# A helical minibinder against a YopT-type peptidase domain

A phenylalanine, its aromatic ring presented from a β-strand, was the most distinctive residue of the site. The target was a peptidase C58 YopT-type domain-containing protein from Bradyrhizobium, and the binder was a helical protein of 67 residues. All structures and outcomes described here were computed, and none was tested by experiment.

Target sequence: MEEAGLEPAGEEKRFAFGKSSNVKSMVNEINEDGSNHLLSLYFAEGGAHTVATSASNGTTTLFDPNYGEFTVRSDPDQMASLLQSLANRYRNPNGQHLSTITTQRMQ

Starting binder: SRERMITLLMLQVEAIERSGGSPERKENFRRYLERKKKEPGGAEVVREFMRRLRRRNPSAFRRLFLQ

Backbone model:
Amino acid sequence: MEEAGLEPAGEEKRFAFGKSSNVKSMVNEINEDGSNHLLSLYFAEGGAHTVATSASNGTTTLFDPNYGEFTVRSDPDQMASLLQSLANRYRNPNGQHLSTITTQRMQ
Amino acid sequence: SRERMITLLMLQVEAIERSGGSPERKENFRRYLERKKKEPGGAEVVREFMRRLRRRNPSAFRRLFLQ
Repeated sequence: MEEAGLEPAGEEKRFAFGKSSNVKSMVNEINEDGSNHLLSLYFAEGGAHTVATSASNGTTTLFDPNYGEFTVRSDPDQMASLLQSLANRYRNPNGQHLSTITTQRMQ
Repeated sequence: SRERMITLLMLQVEAIERSGGSPERKENFRRYLERKKKEPGGAEVVREFMRRLRRRNPSAFRRLFLQ
């Protein structure tokens, strides 16, 4: 028995993290009111890590088990800044460079 | 909110289970839950999350907390 918001819906999408147009498109999807996503963070050195997002009522929360939960307004600039801040945490001191993010809507 | 956080916790369990349940990811998640319990209102969130996980996916609950 599964509840809403916990099953994959639609196709997984892939975004190169270094291009601003890709990041804007990605954050607009993450910020869609009522949406939930799993984000897979792929590093140039190899390896991946999964975070979860949930957006409602004009705010989006990102949950990374390594660093906790972070809530911002569902604004493209704020979400992009949050993702860059998270990328910085993996770069320093771990030396992991975020290169690609995939998104999977969960419904 | 409480419901949003419970959803995010359940989503992370799904991610852990779909990726084969690495011991490191499970331990990081459990450590997060211990930290969350210490926050104001956090114990209630964690308690409700565990109740829902045990009911919805008892196998994942056992793998995460009892094995």

That phenylalanine, target Phe63, lay near strand residues Ala52, Thr53, Ser54 and Thr61. Binder helix 1 crossed this surface, helix 2 approached target Pro65, Asn66 and Glu69, and helix 3 met the target's acidic N-terminal loop. Each variant was made from the working design, the best so far, and compared with it.

## p.Met10Lys

For predicted binding, p.Met10Lys was strongly detrimental. Met10, in binder helix 1, had rested against target Leu6, whereas lysine hydrogen-bonded to the backbone of target Ala4. The binder moved, and its Arg4 lost hydrogen bonds to target Ser56. A charged side chain was probably a poor substitute for a nonpolar one beside the leucine.

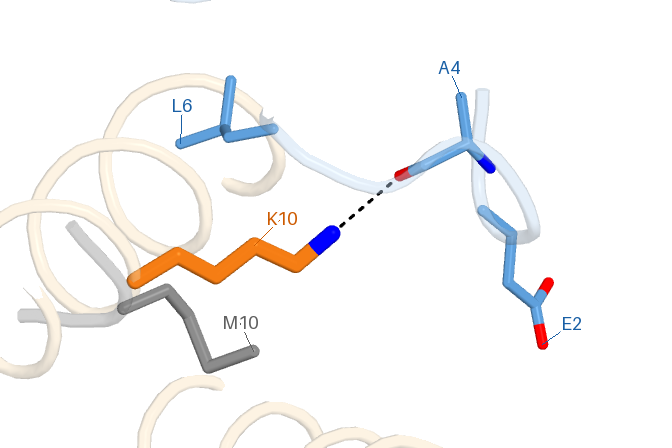
The p.Met10Lys mutation near target Glu2, Ala4 and Leu6, with the old side chain gray, the new one orange and target residues blue. These views use one predicted model apiece and draw its polar contacts as dashes; some don't hold up in repeat predictions, and the text doesn't count them.

## p.Leu11Ile

Modeled next was p.Leu11Ile, which appeared to leave binding essentially unaffected. Leu11, in helix 1, had touched target Leu6, Asn36, Ala52 and Met106. Isoleucine kept Ala52 and Met106 and exchanged the others for Leu38. This largely nonpolar patch seemed to accept either isomer, but with no advantage the working design retained leucine.

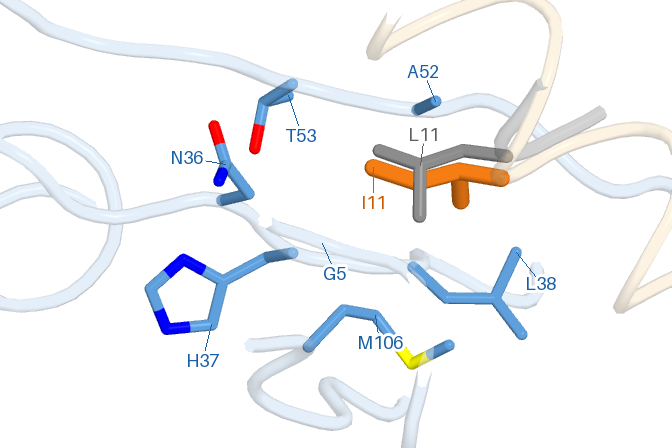
The p.Leu11Ile mutation among target Asn36, Leu38, Ala52 and Met106.

## p.Arg35Tyr

With p.Arg35Tyr, the binder was predicted to be much poorer than the working design. Arg35, in helix 2, had donated a hydrogen bond to the backbone of target Pro65, while tyrosine made no lasting contact. Binder Met5 also parted from target Phe63 and Glu69. Arginine's long, flexible reach may have suited a backbone carbonyl that the stiffer ring could not serve.

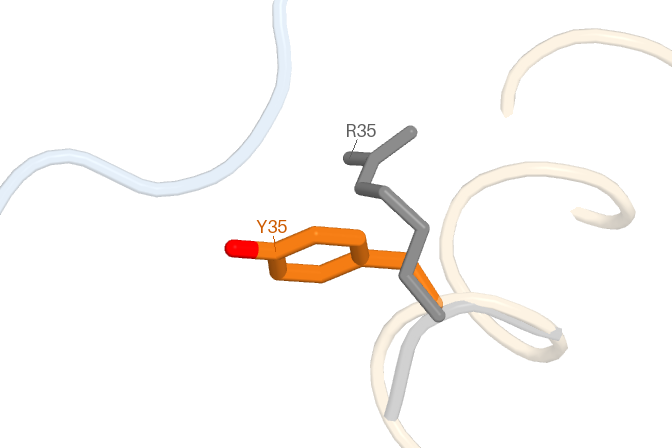
The p.Arg35Tyr mutation, with the old binder overlaid on the new pose and no target residue near enough to draw.

## p.Leu8Phe

Predicted binding improved after p.Leu8Phe. Phenylalanine, in helix 1, covered the same target residues as leucine: Ala52, Thr53, Ser54, Thr61 and Phe63. The binder settled differently, however, and its Arg4 gave up hydrogen bonds to target Ser56 while forming others to Asn36 and the Gly34 backbone. A broad ring plausibly suited this floor of small side chains, although the gain could also have come from the repositioning. This variant became the working design.

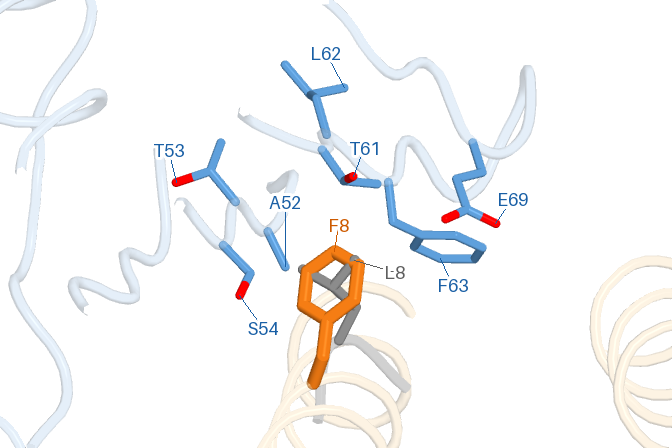
The p.Leu8Phe mutation beside target Ala52, Thr53, Ser54, Thr61 and Phe63.

## p.Tyr32Lys

The p.Tyr32Lys mutation was strongly detrimental to predicted binding. Tyr32, in helix 2, had both leaned on target Glu69 and hydrogen-bonded to it. Lysine might in principle have paired with that carboxylate, but the variant could not be placed reliably on the target. The ring's shape perhaps mattered more than a complementary charge.

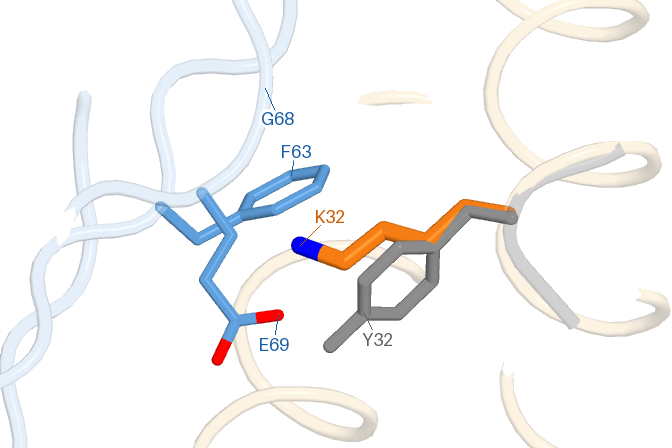
The p.Tyr32Lys variant overlaid on the earlier pose, near target Phe63, Gly68 and Glu69.

## p.Phe8Ile/p.Arg25Val

In the model, p.Phe8Ile/p.Arg25Val appeared to impair binding severely. Of the strand surface that binder Phe8 had covered, isoleucine reached only target Ser54. In helix 2, valine preserved Arg25's contact with target Pro65 but not its hydrogen bond to Asn66. Both β-branched residues are less comfortable in helices than those they replaced, and the loss could not be assigned to either alone.

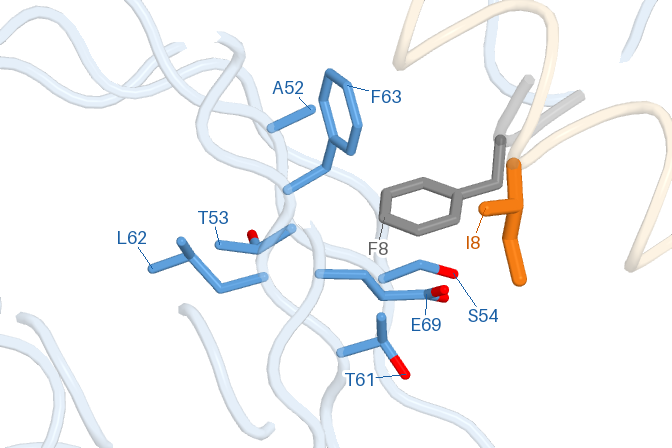
The p.Phe8Ile mutation with target Ala52, Thr53, Ser54, Thr61 and Phe63.

## p.Ser19Tyr/p.Arg56Asp

The p.Ser19Tyr/p.Arg56Asp variant was likely a far poorer binder, by prediction. Ser19, in helix 1, had hydrogen-bonded to target His49 and the Thr50 backbone; tyrosine merely grazed Thr50. Arg56, in helix 3, had touched target Leu6 and formed a salt bridge with Glu7; aspartate only brushed Glu3 and Ala4. The binder was displaced, and its Arg4 lost hydrogen bonds. Excess bulk at position 19, an acid facing an acidic loop, or both could have been responsible.

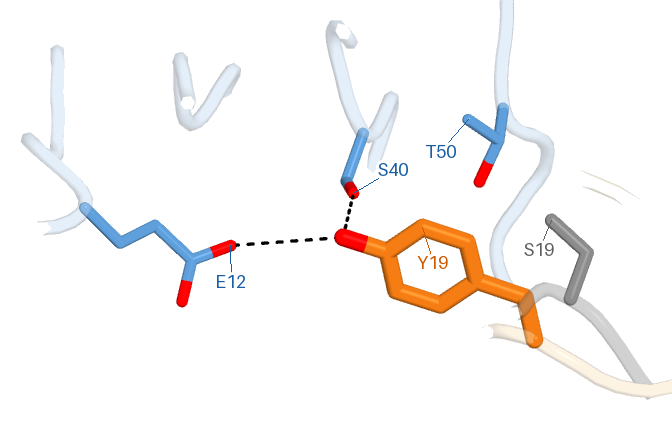
The p.Ser19Tyr mutation near target Glu12, Ser40 and Thr50, with the old binder overlaid on the new pose.

## p.Glu14Thr

Binding after p.Glu14Thr was predicted to be reduced. Both residues touched target Leu38 from helix 1, so the local contacts did not explain the result. Elsewhere, binder Arg4 lost its hydrogen bond to target Asn36, and binder Thr7 and Arg56 lost contacts with the N-terminal loop. Threonine's lower helix propensity may have contributed.

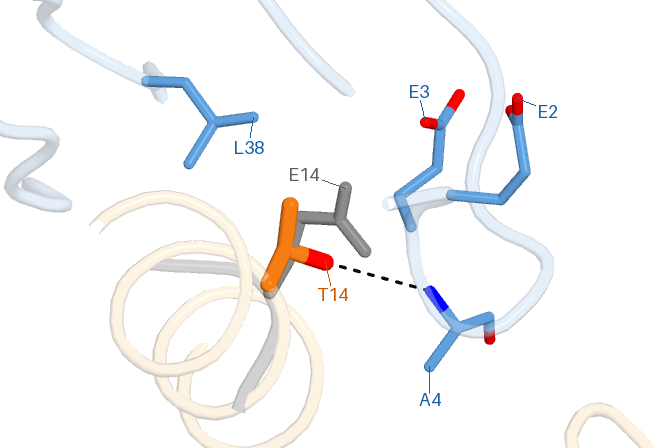
The p.Glu14Thr mutation with target Glu2, Glu3, Ala4 and Leu38.

## p.Thr7Ser

For predicted binding, p.Thr7Ser was neutral. Thr7, in helix 1, had lain against target Gly5, and serine lay against Leu6 instead. Binder Leu11 traded target Asn36 for Leu38 and Ala52. The threonine methyl group seemed dispensable beside this loop, but the working design was left unchanged.

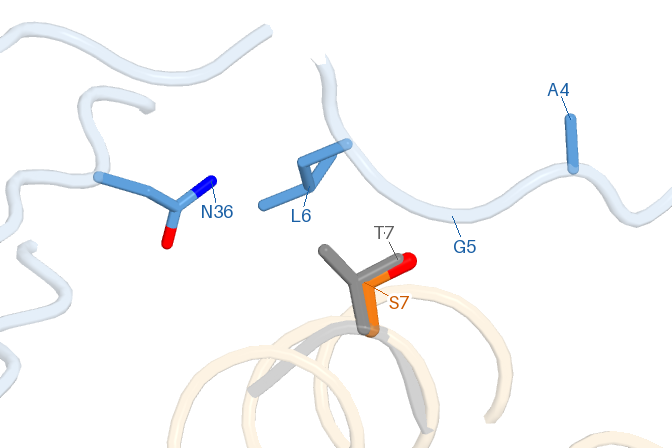
The p.Thr7Ser mutation beside target Ala4, Gly5, Leu6 and Asn36.

## p.Met10Gly/p.Gln12Asp

When p.Met10Gly/p.Gln12Asp was modeled, binding appeared greatly impaired, and no dependable arrangement of the complex emerged. In helix 1, Met10 had contacted target Leu6 and Gln12 had contacted target Phe63. Glycine removed a nonpolar side chain, aspartate brought a short, charged one to a position facing an aromatic ring, and both tend to weaken helices. Their separate effects remained unknown.

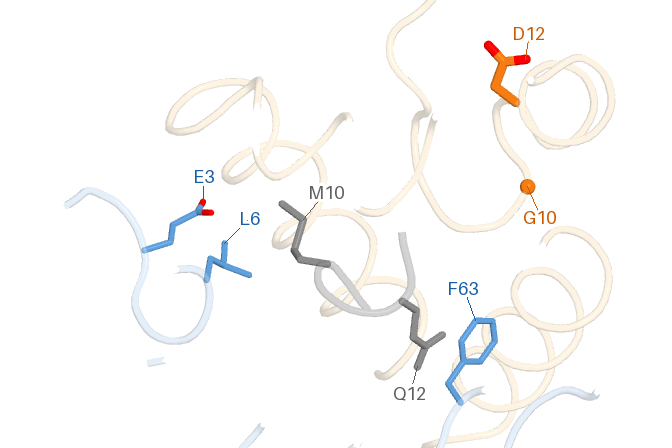
The p.Met10Gly/p.Gln12Asp variant overlaid on the earlier pose, with target Glu3, Leu6 and Phe63.

## p.Arg56Asn

With p.Arg56Asn, the prediction was for a poorer binder than the working design. Asparagine hydrogen-bonded to the backbone of target Glu3, replacing arginine's contact with Leu6 and salt bridge to Glu7. Binder Arg51 gained a salt bridge to target Glu3, apparently without making up the difference. Together with the earlier aspartate variant, this suggested that the acidic loop preferred a long, cationic partner here.

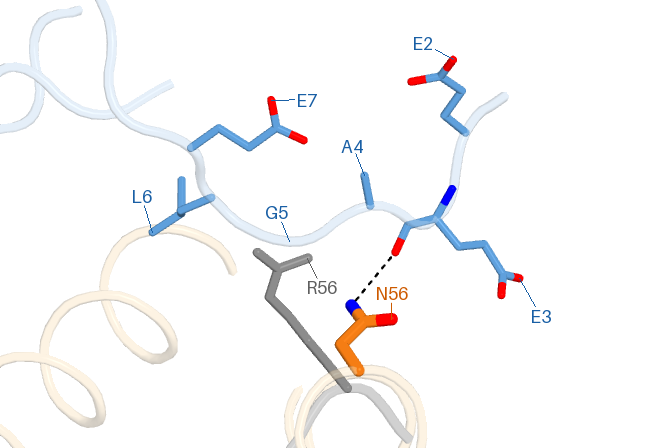
The p.Arg56Asn mutation beside the target loop from Glu2 to Glu7.

## p.Gln12Met/p.Arg25Met

Binding after p.Gln12Met/p.Arg25Met improved in the prediction. Binder Met12 met target Phe63, as glutamine had. Binder Met25 kept arginine's contact with target Pro65 but gave up the hydrogen bond to Asn66, and binder Phe8 lost touch with target Phe63. Flexible, nonpolar side chains plausibly matched the phenylalanine and proline rings at a lower cost in desolvation, though neither mutation was tested alone. Both were carried into the working design.

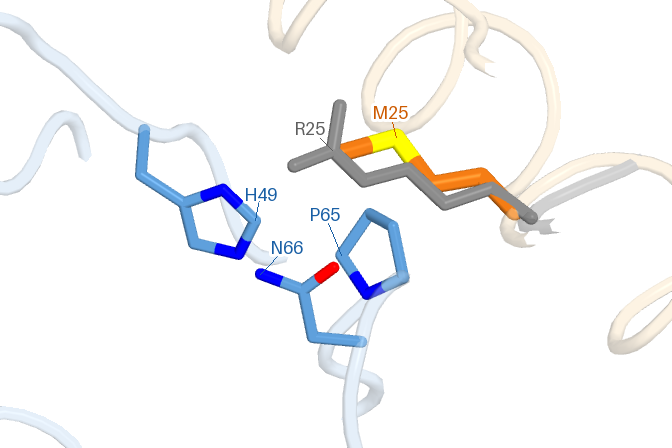
The p.Arg25Met mutation near target His49, Pro65 and Asn66.

## p.Arg4Glu/p.Phe8Ile

The combination p.Arg4Glu/p.Phe8Ile was highly detrimental to predicted binding. Arg4, early in helix 1, had lain along target Gly34 and Ser56 and hydrogen-bonded to Asn36, Ser54 and the backbones of Gly34 and Ala55. Glutamate, which cannot donate to carbonyls, made only a hydrogen bond to Ser56. Binder Ile8 again reached only target Ser54. Both positions lost coverage, so the cost could not be apportioned.

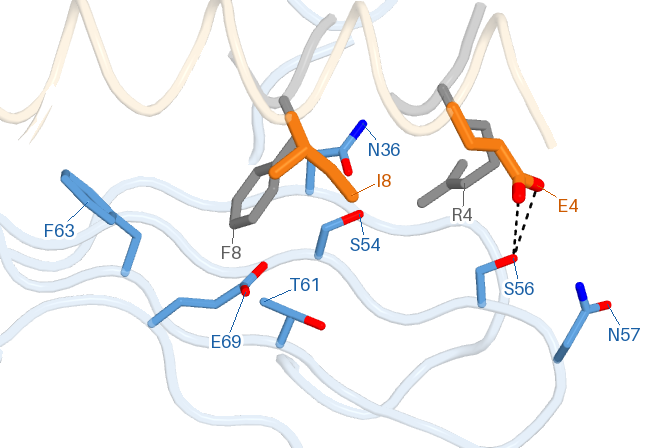
The p.Arg4Glu/p.Phe8Ile mutations with target Asn36, Ser54, Ser56, Thr61 and Phe63.

## p.Phe8His/p.Glu14Ser

As modeled, p.Phe8His/p.Glu14Ser appeared to impair binding severely. Histidine exchanged binder Phe8's broad contact with the strands for hydrogen bonds to target Ser54 and Glu69. Serine, like Glu14, touched target Leu38. A polar ring may have suited the strand surface poorly, but position 14 had already proved sensitive and could have shared the responsibility.

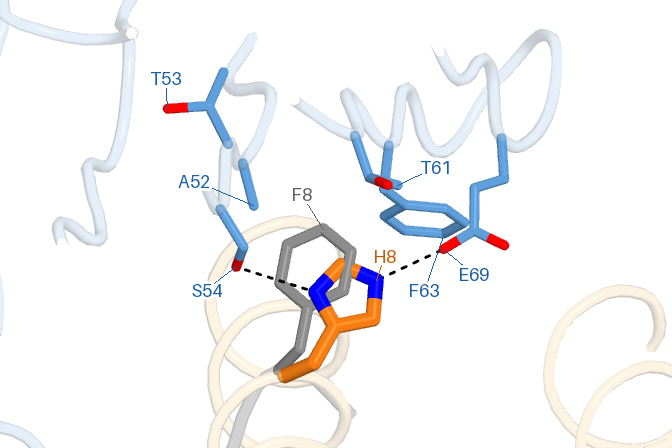
The p.Phe8His mutation with target Ala52, Ser54, Thr61, Phe63 and Glu69.

## p.Arg4Leu

The p.Arg4Leu binder was predicted to be on par with the working design. Leucine nestled against target Gly34 and Asn36, and its backbone hydrogen-bonded to Asn36. Binder Asn28 gained contacts with target Phe63 and Pro65, while binder Tyr32 lost its hydrogen bond to target Glu69. Close nonpolar contact, with these adjustments, apparently could stand in for arginine's polar network. Arginine was retained.

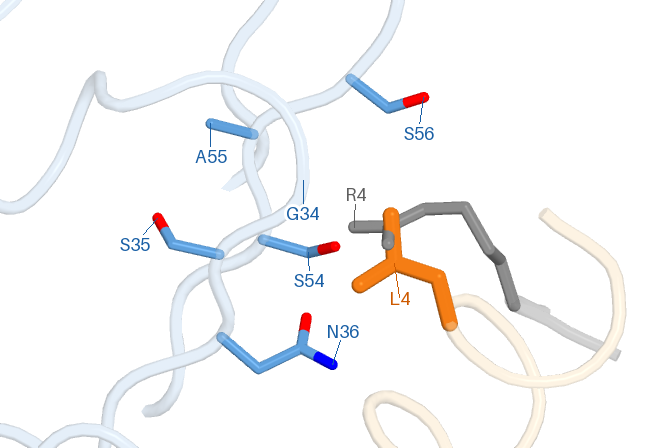
The p.Arg4Leu mutation among target Gly34, Asn36, Ser54 and Ser56.

## p.Arg4Thr

Predicted binding was reduced after p.Arg4Thr. Threonine only skimmed target Ser54, offering neither arginine's hydrogen bonds nor leucine's fit against Gly34 and Asn36. Binder position 4 therefore seemed to need enough reach to engage that part of the sheet, rather than a positive charge as such.

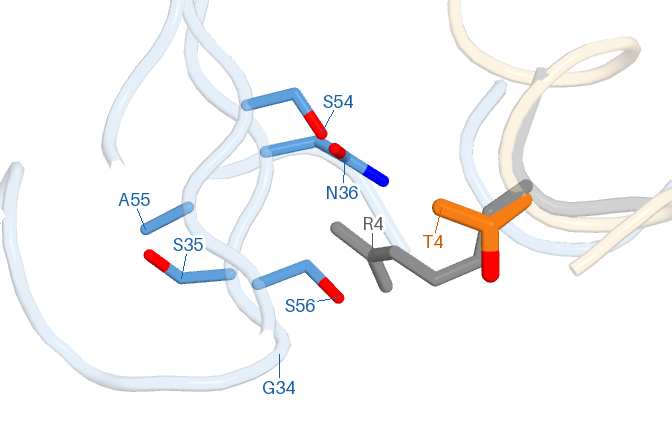
The p.Arg4Thr mutation near target Gly34, Asn36, Ser54 and Ser56.

## p.Phe8Leu

For predicted binding, p.Phe8Leu was about neutral. Leucine covered target Ala52, Thr53, Ser54 and Thr61, as phenylalanine had, and also reached Phe63. The binder moved, its Arg4 leaving the target Gly34 backbone for those of Ser56 and Thr59. Phenylalanine's earlier advantage thus seemed to depend on context, having faded once binder Met12 and Met25 were present. The working design kept Phe8.

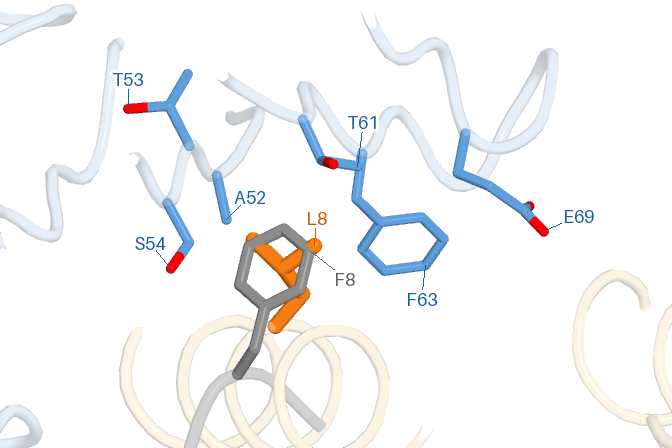
The p.Phe8Leu mutation with target Ala52, Thr53, Ser54, Thr61 and Phe63.

## The resulting design

The best design carried p.Leu8Phe/p.Gln12Met/p.Arg25Met. It was predicted to bind far better than the starting binder, and its interface was modeled with confidence.

Final binder: SRERMITFLMLMVEAIERSGGSPEMKENFRRYLERKKKEPGGAEVVREFMRRLRRRNPSAFRRLFLQ

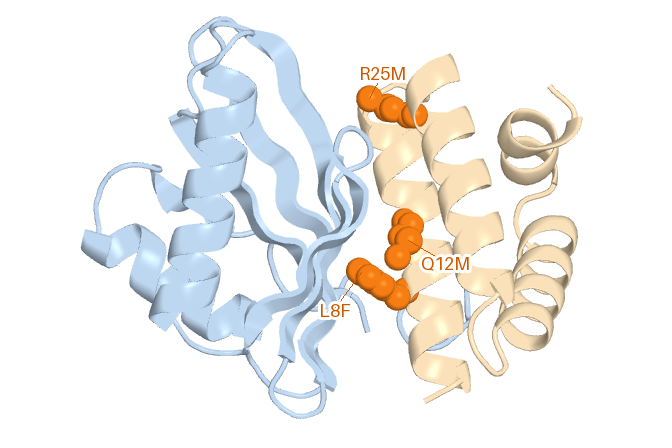
The final complex, with the target pale blue, the binder pale orange and side chains that differ from the start as orange spheres.

## What the predictions favored

The predictions favored an interface carried by binder helix 1, with hydrophobic side chains at its center. Position 8 needed to cover the target strands around Ala52, Ser54 and Thr61, which phenylalanine did, as did leucine alongside the new methionines. Methionines at binder positions 12 and 25, favored as a pair, met target Phe63 and Pro65. Binder Met10 suited target Leu6, and position 11 accepted leucine or isoleucine against target Met106.

Around this center, binder position 4 called for the reach of arginine or leucine toward target Gly34 and Asn36, while position 7 accepted threonine or serine. The models also preferred to keep binder Glu14 beside target Leu38, Tyr32 against target Glu69, and Arg56 at the acidic loop. Binder Arg35 was preferred to tyrosine, although it made no steady contact in the final complex.

The single mutations to avoid placed lysine at binder position 10 or 32, tyrosine at 35, threonine at 4 or 14, or asparagine at 56. Isoleucine or histidine at 8, acids at 4, 12 or 56, glycine at 10, serine at 14, tyrosine at 19 and valine at 25 were disfavored only in combinations, so the case against each was less certain. Overall, the predictions favored side chains that covered the target's surface closely, and a new hydrogen bond did not by itself make up for lost coverage.